Biochemist: The target is a CSD domain-containing protein from Actinomycetota: MKTSKLKGIVKWFSPENGFGFIESEHGETGDIFVEYSSILMDGFKVLNKGQKVEFELDKDDRGSIAKKVMAIK

The starting design is a 75-residue minibinder: MSEIERIKYRLLLLLDLREDMEAMYEEYARKVEEDPENEGLIEMARMIKRAIRRAERYIRRYRRLLRRELRREAQ

Predicted complex (target, then binder):
Amino acid sequence: MKTSKLKGIVKWFSPENGFGFIESEHGETGDIFVEYSSILMDGFKVLNKGQKVEFELDKDDRGSIAKKVMAIK
Amino acid sequence: MSEIERIKYRLLLLLDLREDMEAMYEEYARKVEEDPENEGLIEMARMIKRAIRRAERYIRRYRRLLRRELRREAQ
Repeated sequence: MKTSKLKGIVKWFSPENGFGFIESEHGETGDIFVEYSSILMDGFKVLNKGQKVEFELDKDDRGSIAKKVMAIK
Repeated sequence: MSEIERIKYRLLLLLDLREDMEAMYEEYARKVEEDPENEGLIEMARMIKRAIRRAERYIRRYRRLLRRELRREAQ
């Protein structure tokens, strides 16, 4: 069972370029990068500005990255 | 919704997205200035800049399309 999921709100997402950023609800500094391949949805993987999401936080040389991103209610 | 209204709506969405991406680019540009040897930050800034340029191309395309449709309706 995953117990370390974080919640956030999509700041913006560019469907044409396949990436965007999430603002975390958990007080992390800086925005969290999300790319198309990390979205767990069937069909069109599109996030909308203001969409609530759950995600796993990761880090690489670019900074904070969201993995296994899912839209939530 | 008319074709002109549809074009205007898509144009407004693109302009809003460009504004958001520009603000994000400025944040990453500052981070790069503070840590200029961080290749990850440089790459992120480059990605955002490319996305802005692509949005600008779409905006120009939709503006041309809008102008064409307005001329057609004026006839």

Structural biologist: Every structure and outcome here is a computer prediction, with no laboratory measurement behind it.

Biochemist: What do the binder mutations Y28L, N38H and Y58F do together?

Structural biologist: Tyr28 rests on target Phe21, the loop residue Asn38 grazes target Asp61, and Tyr58 lies against target Glu16. Predicted affinity is lower, with no reliable pose. Losing ring-to-ring contact with Phe21 may matter, but the three effects can't be separated.

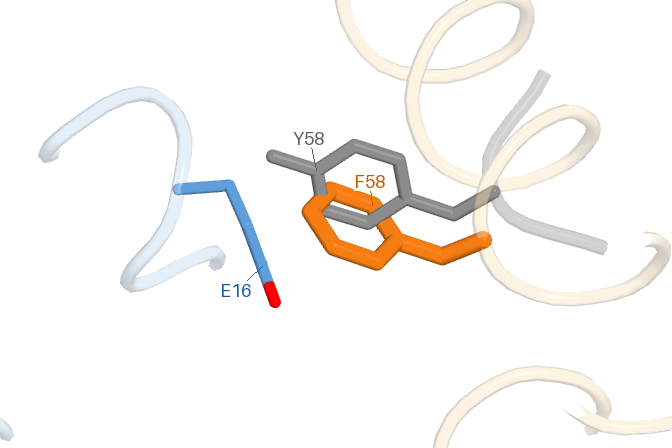
Y58F beside target Glu16, with the old side chain gray, the new one orange and target residues blue. Dashes in these pictures mark polar contacts in a single prediction; only those that persist from model to model count as bonds in the text.

Biochemist: What about L14I, D16E and L17I, in the first helix?

Structural biologist: Leu14 has no steady partner, Asp16 pairs with target Lys49, and Leu17 touches target Trp12 and Ser14. The modelled interaction gets much weaker, and its geometry is uncertain. Isoleucine branches near the backbone and may fit poorly at 17, though no mutation is isolated.

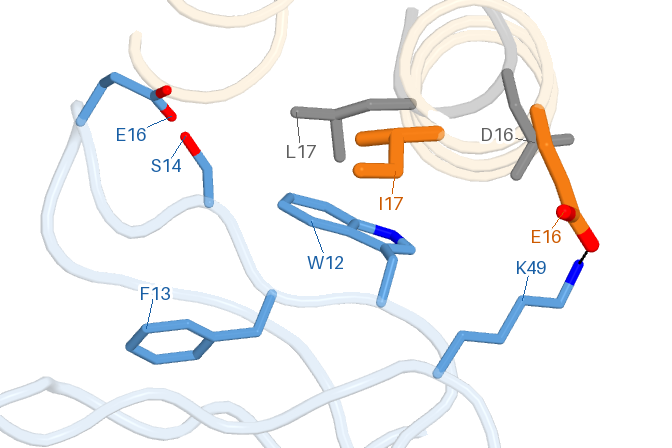
L17I and D16E with target Trp12, Ser14 and Lys49.

Biochemist: And M24K, E27S and I48V?

Structural biologist: Met24 covers target Trp12, Phe21 and Asp31, Glu27 sits near that same aspartate, and Ile48 meets target Phe19 and Phe21. Predicted affinity is far lower, without a dependable pose. Adding charge and removing bulk beside these rings could both be costly.

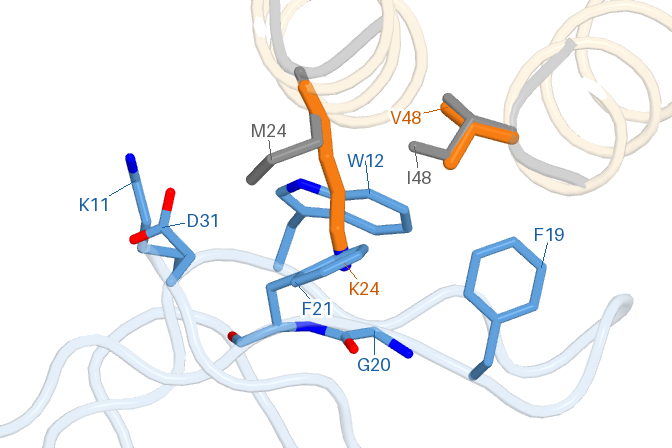
M24K and I48V laid onto the earlier pose, near target Trp12, Phe19 and Phe21.

Biochemist: Suppose the only mutation is M24V?

Structural biologist: That shortens the side chain over target Trp12, Phe21 and Asp31. The modelled interaction is about the same, so the starting design stays. Valine still reaches both rings, probably the essential job. Elsewhere, binder Asp20 and Glu27 gain hydrogen bonds while Leu17 and Ile48 lose some contact.

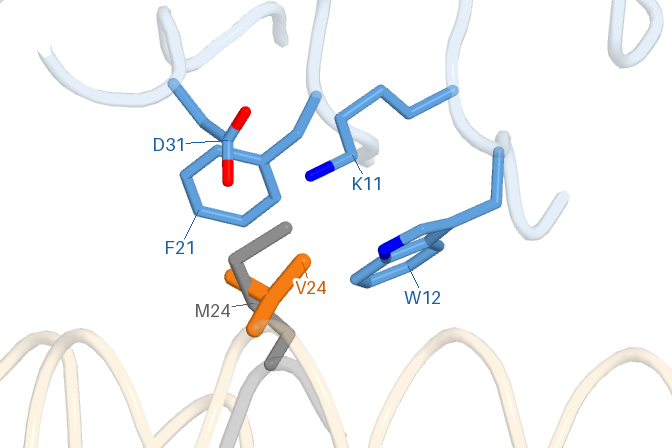
M24V with target Trp12, Phe21 and Asp31.

Biochemist: How does G40Y fare, in the second helix?

Structural biologist: Gly40 just brushes target Asp61 and Arg62. With tyrosine, predicted affinity is much lower and the binder has no convincing placement. There may be no room for a ring beside that target loop.

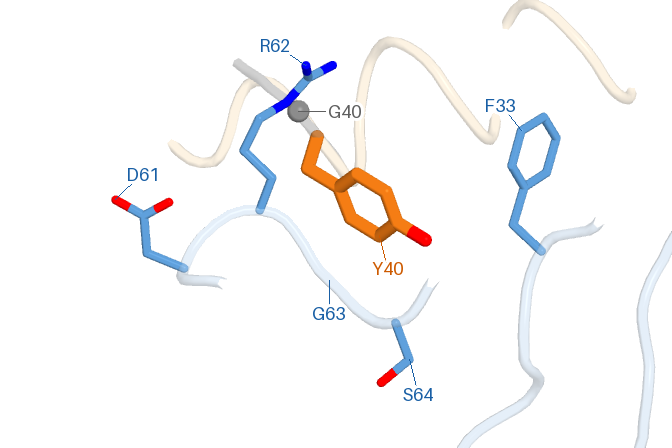
G40Y near target Asp61 and Arg62.

Biochemist: What happens with R54N?

Structural biologist: Arg54, in the second helix, leans on target Glu16 and hydrogen-bonds to its backbone. The modelled interaction gets stronger, making this the best design so far. Asn54 hydrogen-bonds to target Asn17 instead. A short amide may suit this loop better than a long, flexible arginine.

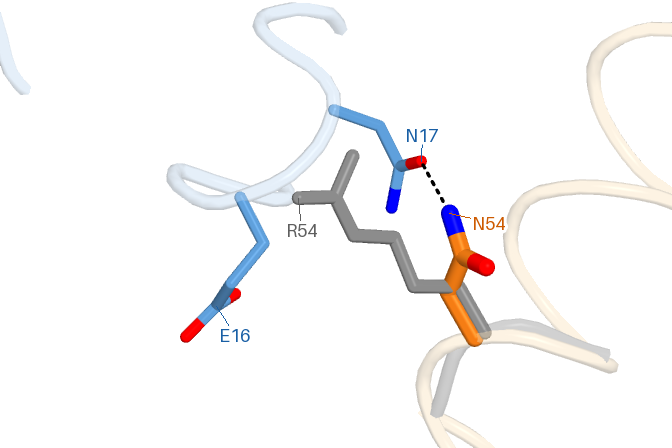
R54N with target Glu16 and Asn17.

Biochemist: On that design, what does M24Y do?

Structural biologist: Met24 now touches target Lys11 as well as Trp12, Phe21 and Asp31. Predicted affinity is essentially unchanged, and methionine stays. Tyrosine keeps both ring contacts and hydrogen-bonds to Asp31 but leaves Lys11, perhaps an even trade.

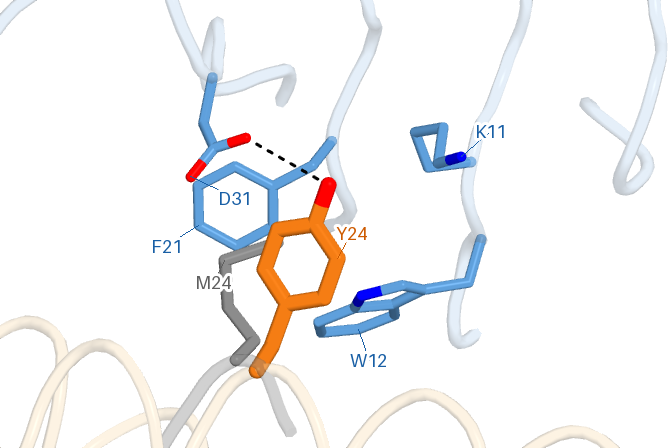
M24Y with target Lys11, Trp12, Phe21 and Asp31.

Biochemist: And M44G?

Structural biologist: Met44, in the second helix, lies against target Phe21, Phe33 and Arg62. The modelled interaction gets far weaker, and no trustworthy pose emerges. Glycine presumably leaves those rings uncovered and may also loosen the helix.

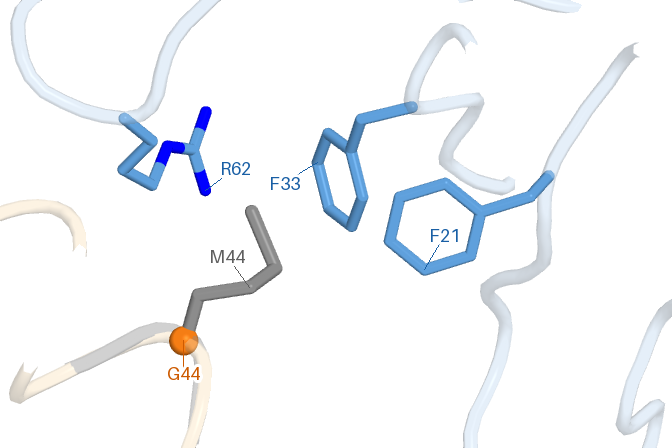
M44G laid onto the earlier pose, with target Phe21, Phe33 and Arg62.

Biochemist: The next step combines E27A, Y28A and I48V.

Structural biologist: Glu27 neighbours target Asp31, Tyr28 touches target Phe21, and Ile48 contacts both Phe19 and Phe21. Predicted affinity is much lower, with the arrangement unresolved. Trimming two side chains around Phe21 is a plausible cause, though neither can be singled out.

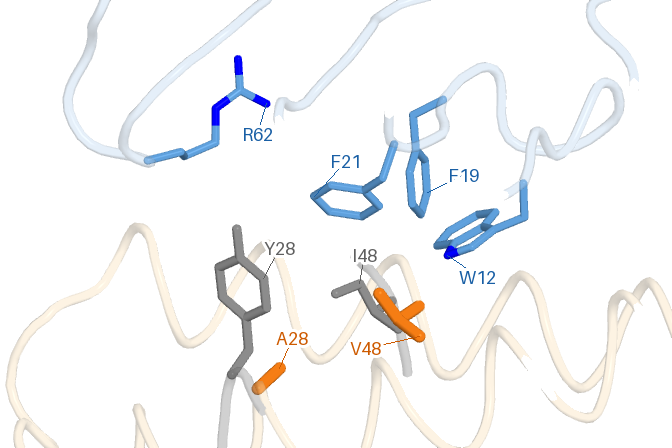
I48V and Y28A near target Phe19 and Phe21.

Biochemist: What does L17Y give?

Structural biologist: Leu17 nestles against target Trp12 and Ser14. The modelled interaction becomes much weaker, leaving no credible pose. The spot may fit leucine's shape too closely to accept a rigid ring.

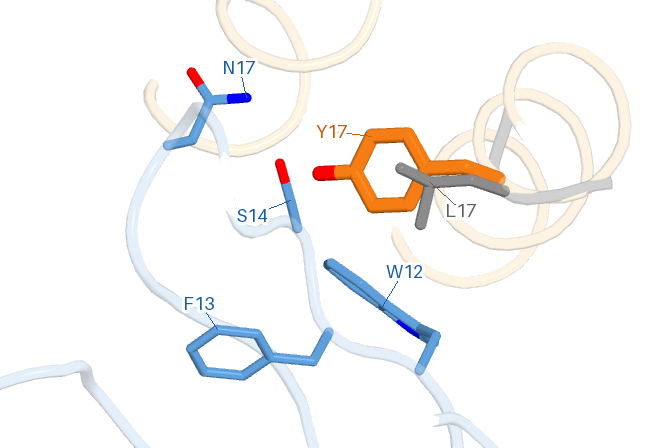
L17Y laid onto the earlier pose, beside target Trp12 and Ser14.

Biochemist: And D20E, which keeps the charge?

Structural biologist: Asp20, in the first helix, touches target Trp12 and forms a salt bridge with target Lys49. Predicted affinity is lower. Glutamate retains both interactions, so the contacts don't explain the loss.

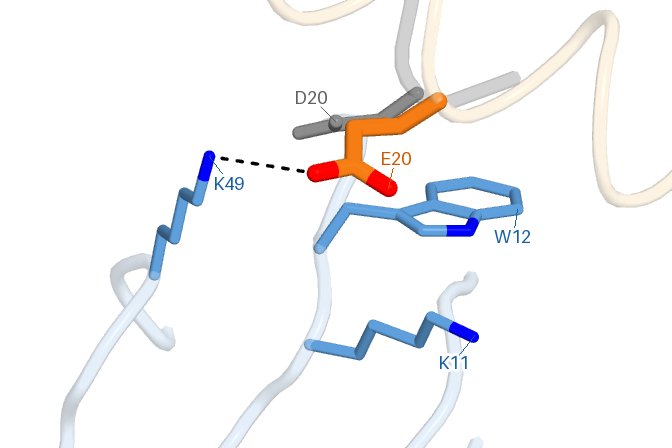
D20E with target Trp12 and Lys49.

Biochemist: How about M24Y with N38K and G40N?

Structural biologist: Met24 spans target Lys11, Trp12, Phe21 and Asp31, while Asn38 and Gly40 skim the target loop around Asp61. The modelled interaction gets far weaker, and the pose is unreliable. M24Y alone is neutral, so suspicion falls on the other two, perhaps through crowding at 40.

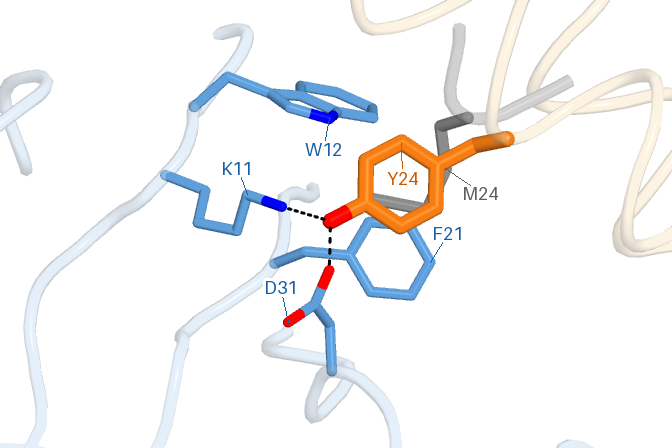
M24Y near target Lys11, Trp12, Phe21 and Asp31.

Biochemist: What follows from Y28S alone?

Structural biologist: Tyr28 sets its ring against target Phe21. Predicted affinity is far lower. Serine makes no lasting target contact, suggesting that the ring matters, which fits the losses in the steps containing Y28L and Y28A.

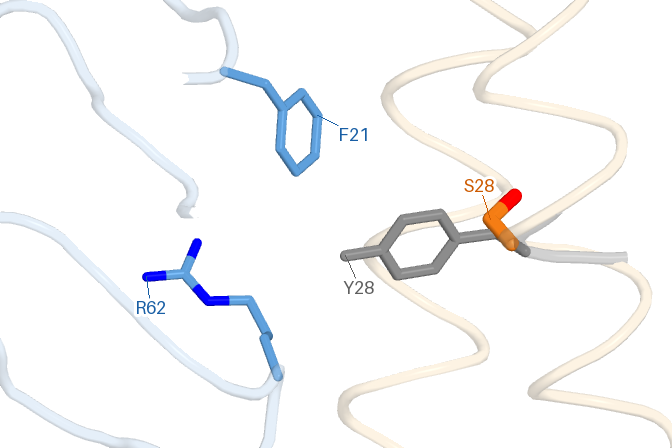
Y28S with target Phe21 and Arg62.

Biochemist: And R10F, D20G and N54K together?

Structural biologist: Arg10 has no regular partner, Asp20 engages target Trp12 and Lys49, and Asn54 bonds to target Asn17. The modelled interaction is much weaker, with no clear placement. Glycine cannot make the salt bridge and lysine lacks the amide, so either might contribute.

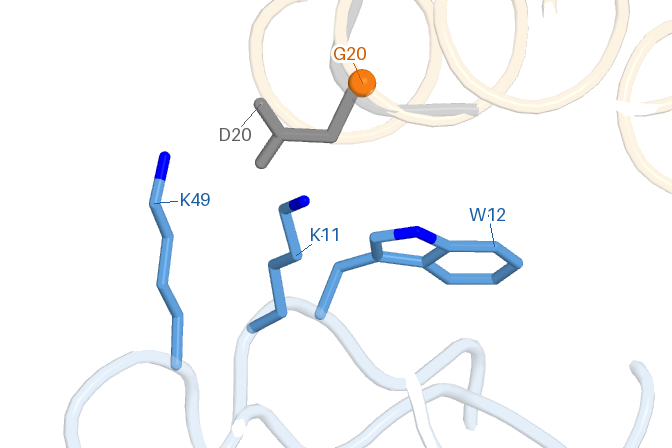
D20G laid onto the earlier pose, near target Trp12 and Lys49.

Biochemist: What about A51N?

Structural biologist: Ala51, in the second helix, tucks against target Asn17 and Phe19. Predicted affinity is much lower, and the pose is in doubt. A larger, polar side chain probably fits badly where a methyl group meets the ring.

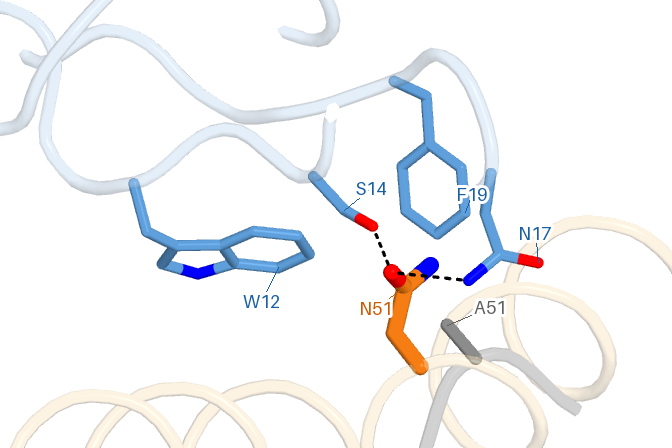
A51N with target Asn17 and Phe19.

Biochemist: What does Y58F do by itself?

Structural biologist: Tyr58 rests on target Glu16. The modelled interaction holds steady, and tyrosine is retained. Phenylalanine makes the same contact, so the hydroxyl looks dispensable, and the first step's loss more likely involves positions 28 or 38.

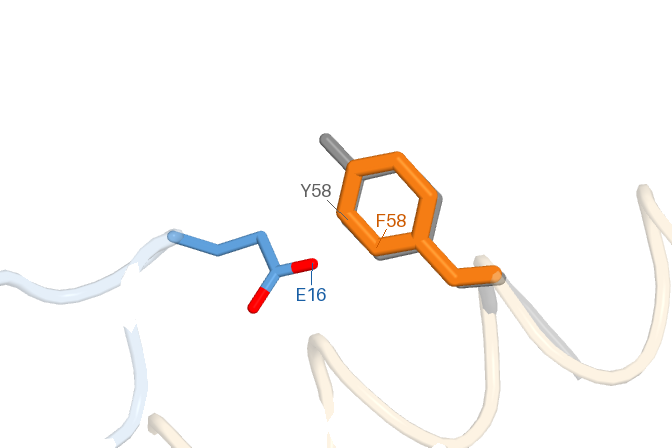
Y58F beside target Glu16.

Biochemist: And the charge reversal E27K?

Structural biologist: Glu27, in the first helix, places its negative charge near target Asp31. Predicted affinity is higher, so this joins R54N in the best design so far. Lys27 forms a salt bridge with Asp31. Turning repulsion into attraction apparently outweighs its new proximity to positively charged target Lys11.

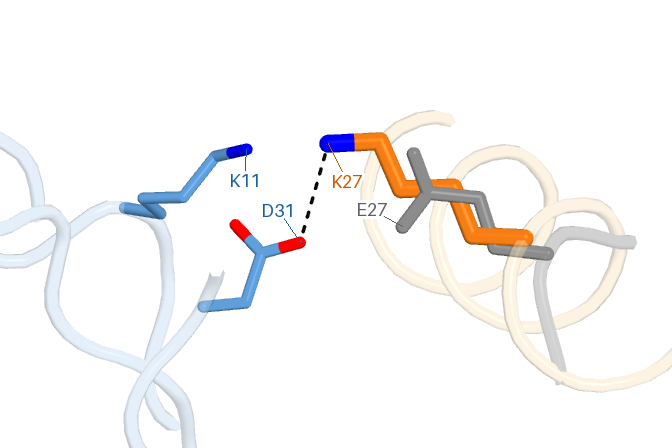
E27K with target Lys11 and Asp31.

Biochemist: From there, what do E3L, M24Y and A55Q do?

Structural biologist: Glu3 and Ala55 have no steady target contacts, and Met24 touches target Lys11, Trp12, Phe21 and Asp31. The modelled interaction gets stronger, and all three carry forward.

Leu3 still has no partner, Tyr24 covers both rings and hydrogen-bonds to Asp31, and Gln55 grazes target Ser14, Glu16 and Asn17. Elsewhere, binder Arg10 gains a salt bridge with target Glu16, binder Glu43 meets target Arg62, and binder Lys27 no longer crowds Lys11. A subtle repositioning may help, but no single mutation earns the credit, especially as M24Y alone is neutral on the earlier design.

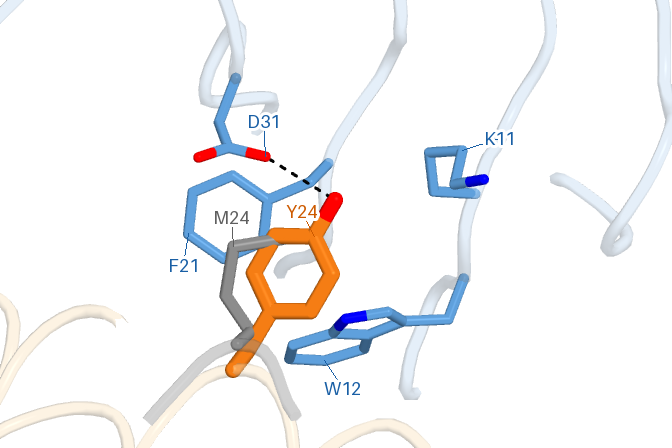
M24Y among target Lys11, Trp12, Phe21 and Asp31.

Biochemist: What about D16E on its own?

Structural biologist: Asp16 by now only brushes target Lys49. Predicted affinity stays about level, so aspartate remains. The glutamate finds no steady partner, suggesting that this position contributes little here.

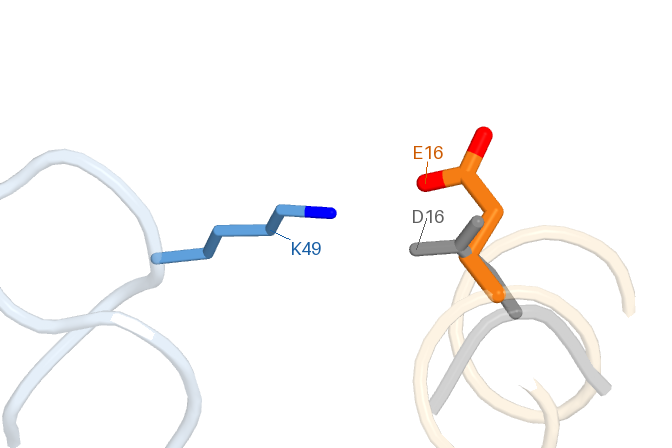
D16E near target Lys49.

Biochemist: Which design is best overall?

Structural biologist: The one carrying E3L, M24Y, E27K, R54N and A55Q. Its interface is confidently modelled, and its predicted affinity is far higher than the starting design's: MSLIERIKYRLLLLLDLREDMEAYYEKYARKVEEDPENEGLIEMARMIKRAIRNQERYIRRYRRLLRRELRREAQ

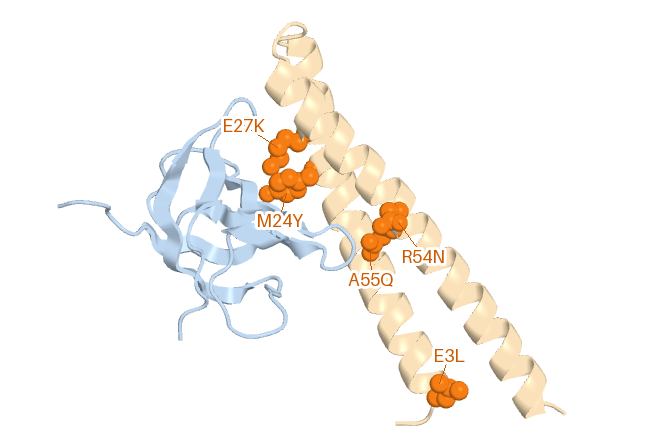
The final complex, with the target pale blue, the binder pale orange and side chains that differ from the start as orange spheres.

Biochemist: So what does this target want from a binder?

Structural biologist: The predictions favor hydrophobic cover for its exposed rings, Trp12, Phe19, Phe21 and Phe33. Binder Leu17, Met21, Tyr24, Tyr28, Met44, Met47, Ile48 and Ala51 provide it, although Met21 and Met47 are never varied. Position 24 accepts methionine, valine or tyrosine, whereas the predictions prefer leucine at 17, a ring at 28, hydrophobic bulk at 44, and small residues at 40 and 51.

Around that core, they favor matched polar partners: binder Asp20 for target Lys49, binder Lys27 for target Asp31, and binder Asn54 for target Asn17. They argue against stripping cover from Phe21, enlarging the tight positions, lengthening Asp20, or placing a negative charge at 27 beside the target's Asp31.